# Mutations in an antibody Fv modeled against an HPr target

The target is the PTS HPr component phosphorylation site from Bacillota.

Target sequence: MVKRNIVLGNVANVQEFNRICGHMDFDVDLAQGKYLVDAKSIMGIFSLDMEKPLELCANTNDEALIDEKFKAFIQ

Starting Fv, numbered sequentially along each chain: VH: EVQLVQSGAEVKKPGSSVKVSCKASGGTISNYLISWVRQAPGQGLEWMGGIIPIIDTTNYAQKFQGRVTITADESTSTAYMELSSLRSEDTAVYYCARSISSGLLVLASWGQGTLVTVSS VL: NFMLTQPHSVSESPGKTVTISCTRSSGSIERRGAYWYQQRPGSAPTTVIYRNDERPSGVPDRFSGSIDSSSNSASLTISGLKTEDEADYYCQSLDESLDTLVFGGGTKLTVL

Here is the predicted structure of the unmutated complex.
Amino acid sequence: MVKRNIVLGNVANVQEFNRICGHMDFDVDLAQGKYLVDAKSIMGIFSLDMEKPLELCANTNDEALIDEKFKAFIQ
Amino acid sequence: EVQLVQSGAEVKKPGSSVKVSCKASGGTISNYLISWVRQAPGQGLEWMGGIIPIIDTTNYAQKFQGRVTITADESTSTAYMELSSLRSEDTAVYYCARSISSGLLVLASWGQGTLVTVSS
Amino acid sequence: NFMLTQPHSVSESPGKTVTISCTRSSGSIERRGAYWYQQRPGSAPTTVIYRNDERPSGVPDRFSGSIDSSSNSASLTISGLKTEDEADYYCQSLDESLDTLVFGGGTKLTVL
Repeated sequence: MVKRNIVLGNVANVQEFNRICGHMDFDVDLAQGKYLVDAKSIMGIFSLDMEKPLELCANTNDEALIDEKFKAFIQ
Repeated sequence: EVQLVQSGAEVKKPGSSVKVSCKASGGTISNYLISWVRQAPGQGLEWMGGIIPIIDTTNYAQKFQGRVTITADESTSTAYMELSSLRSEDTAVYYCARSISSGLLVLASWGQGTLVTVSS
Repeated sequence: NFMLTQPHSVSESPGKTVTISCTRSSGSIERRGAYWYQQRPGSAPTTVIYRNDERPSGVPDRFSGSIDSSSNSASLTISGLKTEDEADYYCQSLDESLDTLVFGGGTKLTVL
């Protein structure tokens, strides 16, 4: 499980983030407080407050892949 | 503060199509979820689908997939819902609603509703 | 693919407190969020609660939302009931698998 703190900020960043998640061969979730949504669901991401920090939770051990693919969003 | 004004009531024959407009004033539609919700007489609310105009992302409830088309014109701040192959059970009030930036799934501002009557 | 179950009707006296439940048949309602709408007769709906317990600007603090994780339900609580609170109330939640929104069947609140 790879975890990173991210910020999405706006709808266009959500679209790009969700597109990247759709190409991952493993589950990717977003956590915010009590909320936990499937990052492959764009409506799931929209249920969160995207202007505030989120936690990326990727079901993989490949930290380098996550840091490379999600670099634009990682804090 | 955003106000949504919908097009007027329509009477349609079975098998035809209807296109309802939803114009925003005092705000924009580009970065928000614009939803369409209907309510048959004496019945509850039913989400039909929605659009986020700037990313041109649409989602439709399975019940309406293939019959509904939701579009938007950012230059006029207007969303549209077109429902085809109309039947008598499509008689309902059709609402549009816009979200807010802190909650893109909330239906925060609602239009006044458009009555569509399908009769032969 | 889930259902949101609400009581068909509830009633209570002015000044009292009422709670309206919304039970999700599968998938966590807490994690996906619950949304609440008020519809007075002849009017468009308005939002009273979003994301489980948040109030839009202009909604009085006597409206509150809560979650019971053990029953997978959301509740709308209205304290200090007023006659203008007489309305239909709908809950809403997200279907992640279909990327759609789902409404409950609605609850008619009568203030006697």

All structures and effects here are computed predictions, with no laboratory measurement behind them.

## 1. Heavy-chain S101K and light-chain R31N

Heavy-chain Ser101 grazes target Glu51, and light-chain Arg31 rests against target Leu36. Modeled together, the mutations appear to enhance binding, and this variant replaces the starting design as the reference. Lys101 still only grazes Glu51, whereas Asn31 keeps the Leu36 packing and adds a backbone-to-backbone hydrogen bond. Pairing with this target strand may explain the gain, although neither mutation is tested alone.

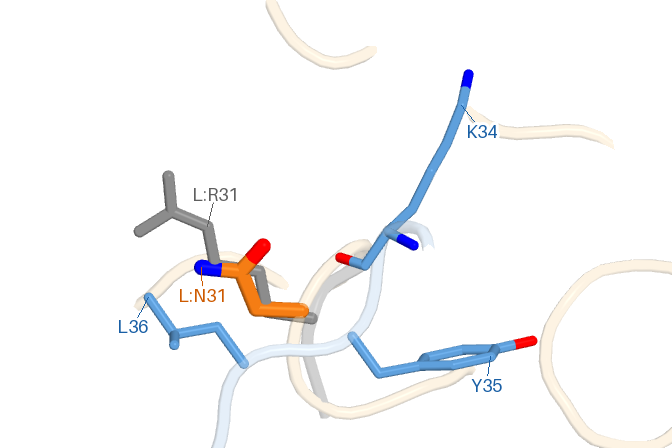
Light-chain R31N, with the old side chain gray, the new one orange, and target Lys34, Tyr35 and Leu36 blue. Dashes in these pictures mark polar contacts in a single prediction; the text counts only contacts that most of the models share.

## 2. Light-chain N31R and E96Y

Asn31 pairs with target Leu36, while Glu96 contacts target Val37, Asp38 and Ser41 and hydrogen-bonds to the Asp38 backbone. With both mutations in place, the binder is predicted to underperform the reference. Arg31 gains a salt bridge to target Asp29 and still bonds to Leu36, though no longer backbone to backbone. Tyr96 loses the Asp38 bond, so either mutation could be responsible.

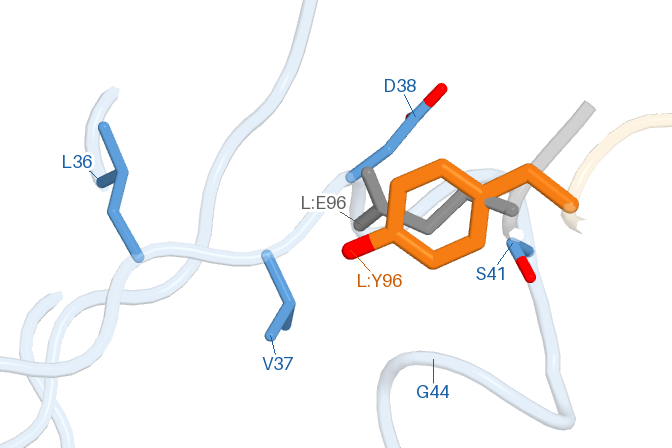
Light-chain E96Y with target Leu36, Val37, Asp38, Ser41 and Gly44.

## 3. Light-chain E30D and L101R

Glu30 forms a salt bridge with target Lys34, and Leu101 lies against target Met43. The double mutant is computed to be comparable to the reference and is not kept. Asp30 loses the bridge, Arg101 still touches Met43, and new heavy-chain contacts with target Ala12, Gln15 and Phe46 may offset the loss.

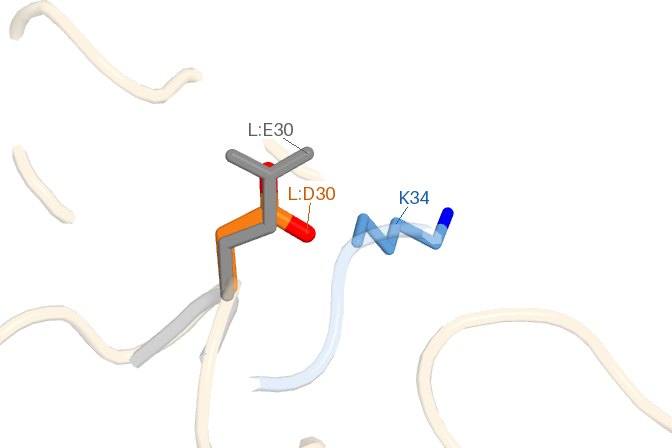
Light-chain E30D with target Lys34.

## 4. Heavy-chain L33G and light-chain R51N

Heavy-chain Leu33 touches target Met43. Light-chain Arg51 lies against target Tyr35 and hydrogen-bonds to it, to Gln32 and to the Ser47 backbone. Adding these mutations is expected to make binding much weaker. The complex cannot be modeled reliably, so no new contacts explain the result, but shortening both side chains plausibly removes support from both chains.

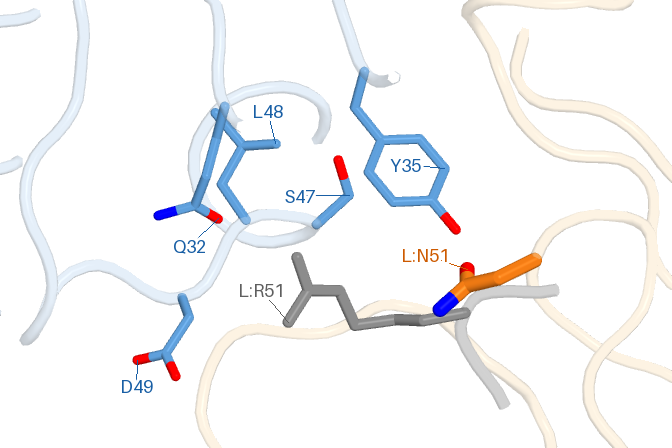
Light-chain R51N with target Gln32, Tyr35, Ser47, Leu48 and Asp49.

## 5. Light-chain E30D

Glu30, the salt-bridge partner of target Lys34, is now mutated alone. The predicted grip on the target loosens. Aspartate keeps the charge but seems too short to hold the lysine, and neighboring light-chain Asn31 loses its backbone pairing with target Leu36. This suggests that L101R compensates for E30D in variant 3.

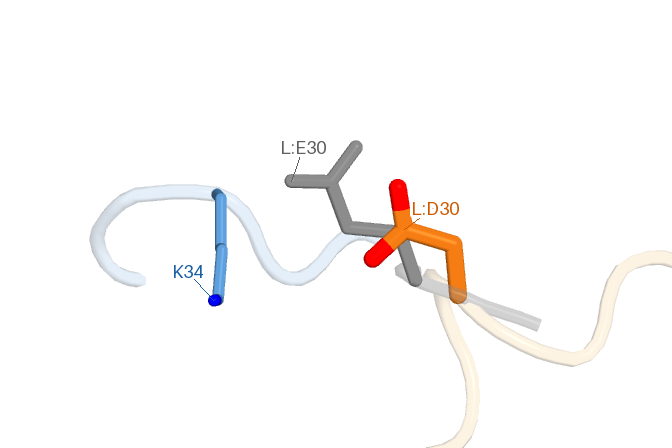
Light-chain E30D beside target Lys34.

## 6. Heavy-chain L107M

Leu107, in CDR-H3, has no stable contact with the target. With methionine there, modeled binding rises, and the variant becomes the reference. Met107 makes no stable contact either, but light-chain Asn31 gains a hydrogen bond to the target Lys34 backbone. The benefit is probably indirect, and the contacts do not establish its cause.

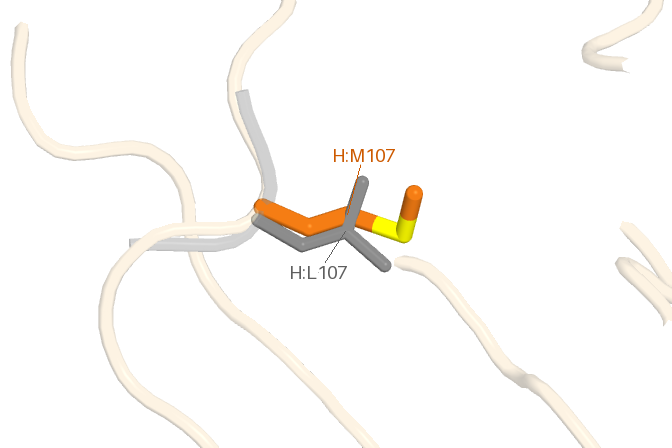
Heavy-chain L107M, with no target residue near enough to draw.

## 7. Heavy-chain G103Y and light-chain E96F

Heavy-chain Gly103 brushes target Val11, Phe46 and Met50, while light-chain Glu96 hydrogen-bonds to target Asp38 and Ser41. The modeled pair appears to impair binding. Tyr103 reaches target Leu48 and bonds to Asp49, but heavy-chain Lys101 loses a salt bridge to that aspartate. Phe96 packs broadly yet cannot bond to the Asp38 backbone. The added packing may not repay these polar losses.

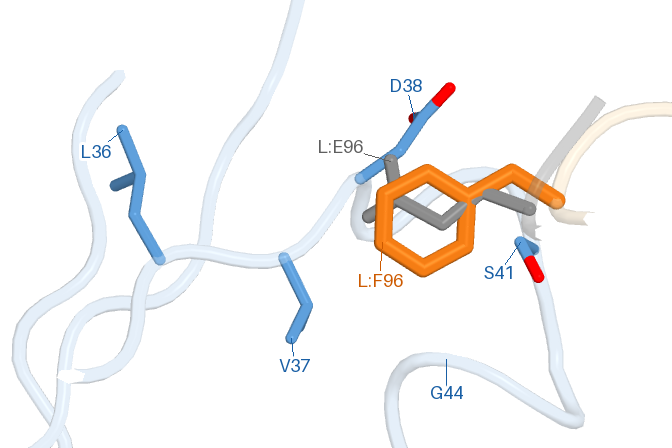
Light-chain E96F with target Leu36, Val37, Asp38, Ser41 and Gly44.

## 8. Heavy-chain I52V and light-chain R32K

Heavy-chain Ile52 sits against target Phe46, and light-chain Arg32 only skims target Leu36 and Ser47. With both mutations, the binder is predicted to outbind the reference and takes its place. Val52 contacts target Val11 as well as Phe46, and Lys32 donates a hydrogen bond to the Leu36 backbone. A better hydrophobic fit, the new bond or both could account for the gain.

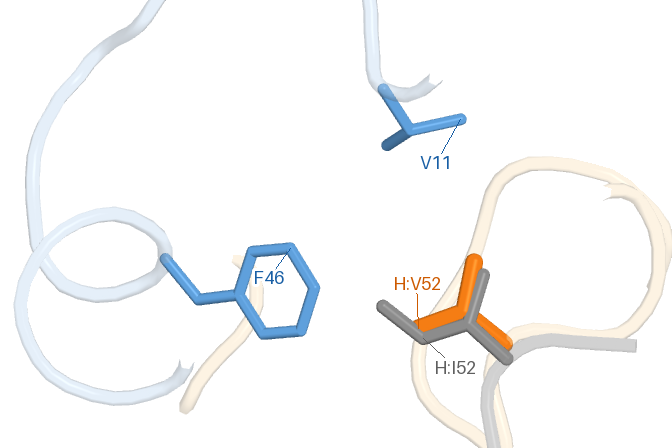
Heavy-chain I52V with target Val11 and Phe46.

## 9. Light-chain R51V and E96Y

Arg51 engages target Gln32, Tyr35, Ser47 and Leu48, and Glu96 engages target Val37, Asp38 and Ser41. This variant is computed to be a far weaker binder than the reference. Val51 retains only Tyr35, while Tyr96 touches Val37 and Gly44. Both positions lose side-chain hydrogen bonds, a likely source of the decline.

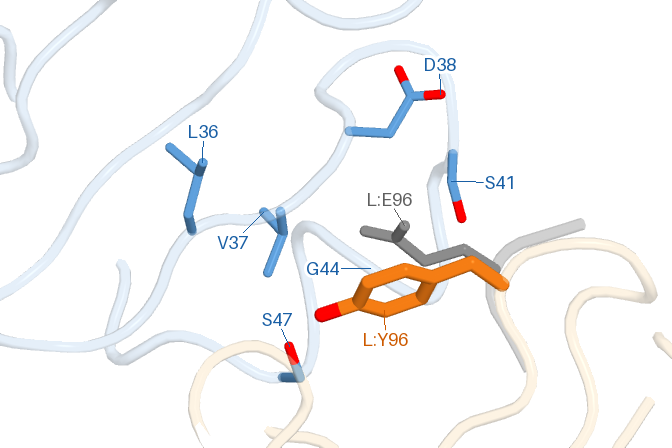
Light-chain E96Y with target Leu36, Val37, Asp38, Ser41, Gly44 and Ser47.

## 10. Heavy-chain L33F

Leu33, in CDR-H1, contacts target Met43. Introducing phenylalanine is expected to leave binding about the same, and the reference stands. The ring keeps Met43 and also reaches target Phe46, so this hydrophobic patch seems to accommodate extra bulk without rewarding it.

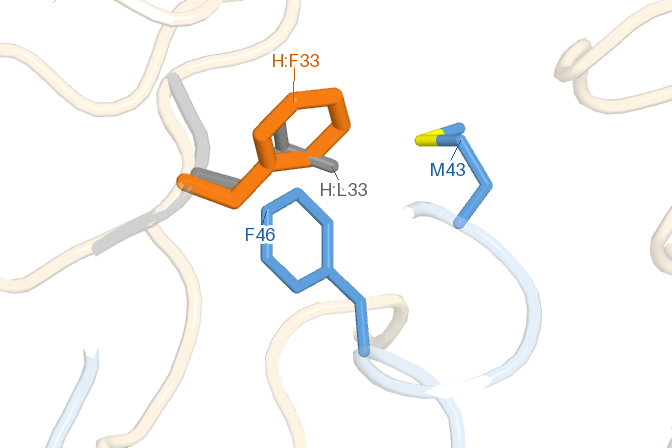
Heavy-chain L33F with target Met43 and Phe46.

## 11. Heavy-chain S102D and light-chain E96F

Heavy-chain Ser102 lightly touches target Leu48 and Asp49, and light-chain Glu96 bonds to the target Asp38 backbone. The variant's modeled grip loosens sharply. Asp102 places a negative charge near Asp49, Phe96 gives up the Asp38 bond, and light-chain hydrogen bonds to target Leu36 disappear. Repulsion and lost bonding may both contribute.

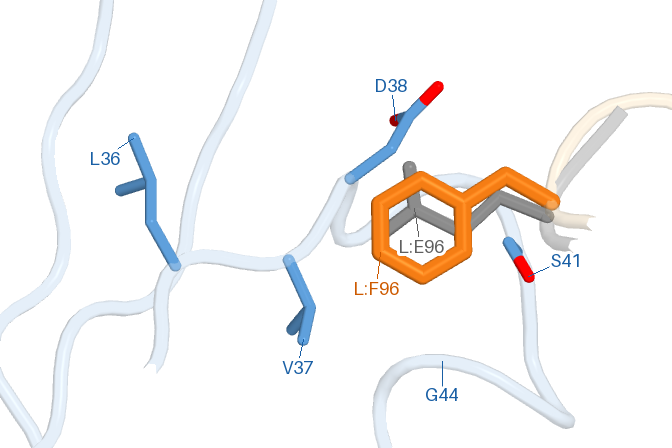
Light-chain E96F beside target Leu36, Val37, Asp38, Ser41 and Gly44.

## 12. Heavy-chain L104V and light-chain D99M

Heavy-chain Leu104 nestles against target Phe46 and Met50 and shares a backbone hydrogen bond with Phe46. Light-chain Asp99 bonds to target Ser41 and the Met43 backbone. When both are mutated, predicted binding drops steeply. Val104 scarcely reaches its partners, and Met99 keeps the packing without the bonds. Aspartate probably suits this site because it can cap the start of the target helix, though the two effects are not separated.

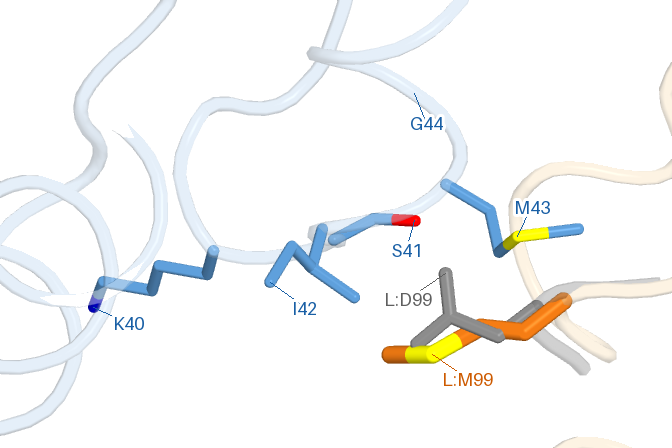
Light-chain D99M with target Lys40, Ser41, Ile42, Met43 and Gly44.

## 13. Heavy-chain S102R and light-chain E96H

Heavy-chain Ser102 borders target Leu48 and Asp49, while light-chain Glu96 spans target Val37, Asp38 and Ser41. As modeled, this combination appears to impair binding severely. Arg102 forms a salt bridge with Asp49, but His96 contacts only target Gly44, and light-chain Asn31 loses its backbone pairing. The new bridge apparently cannot make up for the light-chain losses.

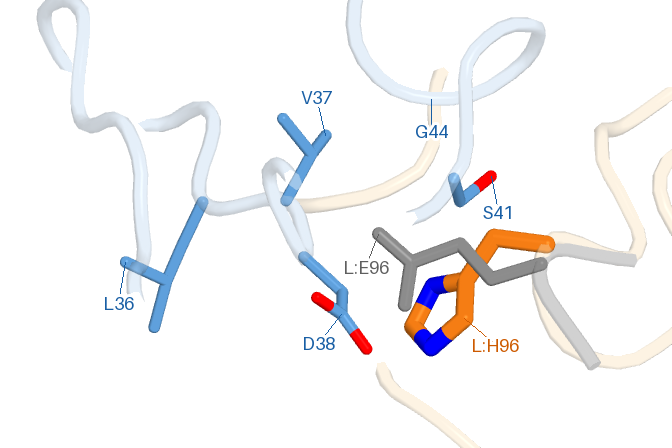
Light-chain E96H with target Leu36, Val37, Asp38, Ser41 and Gly44.

## 14. Heavy-chain L104I

Leu104 contacts target Phe46 and Met50 and bonds to the Phe46 backbone. With isoleucine in place, the binder is predicted to fall short of the reference. Ile104 touches both residues but lacks the backbone bond, as Val104 does. Branching next to the main chain, common to both replacements, may disturb the loop's fit.

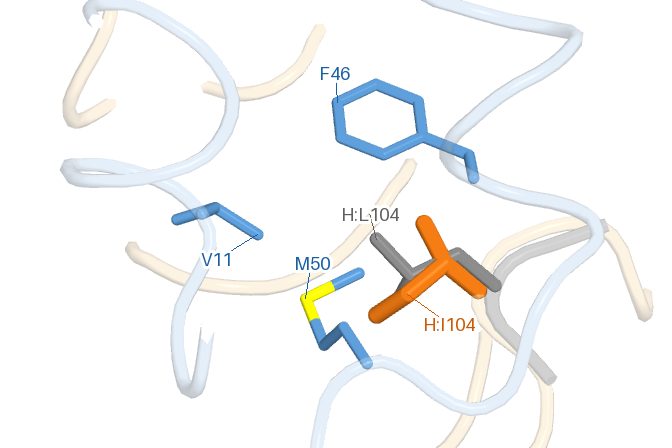
Heavy-chain L104I with target Val11, Phe46 and Met50.

## 15. Light-chain E96L

Glu96, in CDR-L3, lies along target Val37, Asp38 and Ser41. The leucine variant is computed to bind far more weakly than the reference. Leu96 keeps only Val37, and packing elsewhere on target Ser41, Met43 and Ser47 thins. This single mutation suggests that the glutamate's bond to the Asp38 backbone helps seat the wider interface.

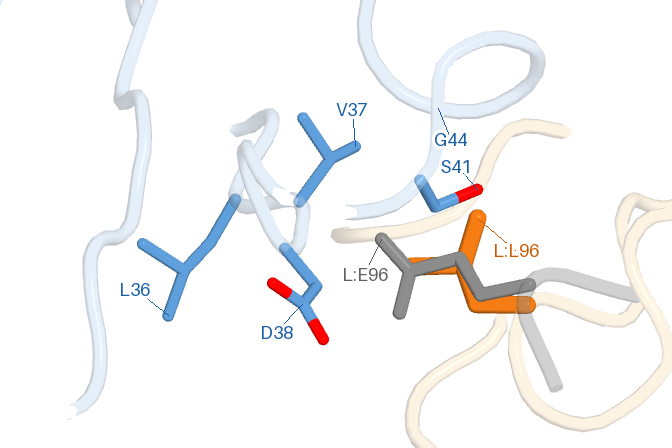
Light-chain E96L with target Leu36, Val37, Asp38, Ser41 and Gly44.

## 16. Light-chain E96I

The same glutamate, bonded to the target Asp38 backbone, now becomes isoleucine. This mutation is expected to make binding weaker. Ile96 retains target Val37 and Ser41, perhaps explaining a milder penalty than with leucine, but like every replacement tried here it lacks the Asp38 bond.

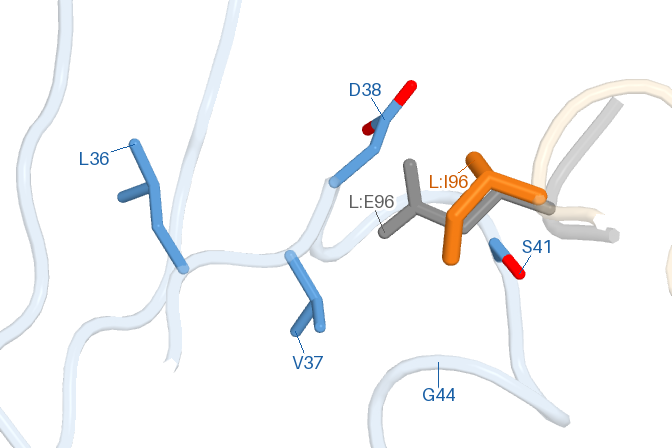
Light-chain E96I with target Leu36, Val37, Asp38, Ser41 and Gly44.

## Final design and target preferences

Variant 8 is the best design and is predicted to bind far better than the start. It carries heavy-chain I52V, S101K and L107M with light-chain R31N and R32K.

Final sequence: VH: EVQLVQSGAEVKKPGSSVKVSCKASGGTISNYLISWVRQAPGQGLEWMGGIVPIIDTTNYAQKFQGRVTITADESTSTAYMELSSLRSEDTAVYYCARSIKSGLLVMASWGQGTLVTVSS VL: NFMLTQPHSVSESPGKTVTISCTRSSGSIENKGAYWYQQRPGSAPTTVIYRNDERPSGVPDRFSGSIDSSSNSASLTISGLKTEDEADYYCQSLDESLDTLVFGGGTKLTVL

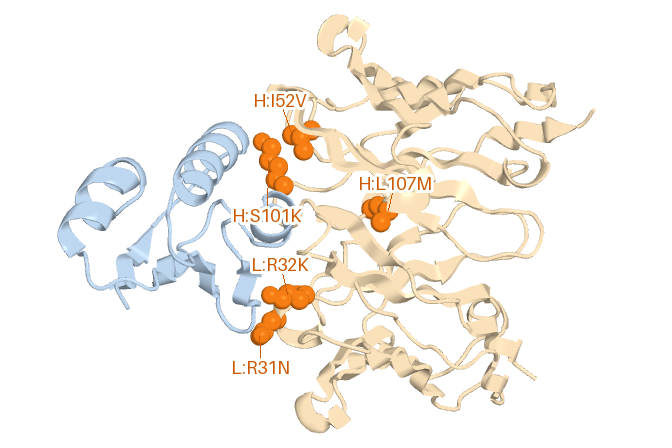
The final complex, with the target pale blue, the binder pale orange and side chains that differ from the start as orange spheres.

The predictions favor hydrophobic cover over target Met43 and Phe46, supplied largely by heavy-chain Leu33, Trp47, Val52, Leu104 and Leu105 and light-chain Leu94 and Leu101. Heavy-chain position 104 prefers leucine, whereas position 33 accepts leucine or phenylalanine.

Beside this patch, they favor well-placed polar light-chain residues. The clearest cases are Glu30, long enough to reach target Lys34, and Glu96, which accepts a hydrogen bond from the target Asp38 backbone. Paired mutations also support Asn31 and Lys32 along the target Leu36 backbone, Arg51 between target Gln32 and Ser47, and Asp99 at target Ser41 and Met43.

The predictions disfavor shortening light-chain Glu30, beta-branching at heavy-chain 104 and, less certainly, an acidic residue beside target Asp49. Most consistently, they disfavor trading the light chain's hydrogen bonds for aromatic or aliphatic packing.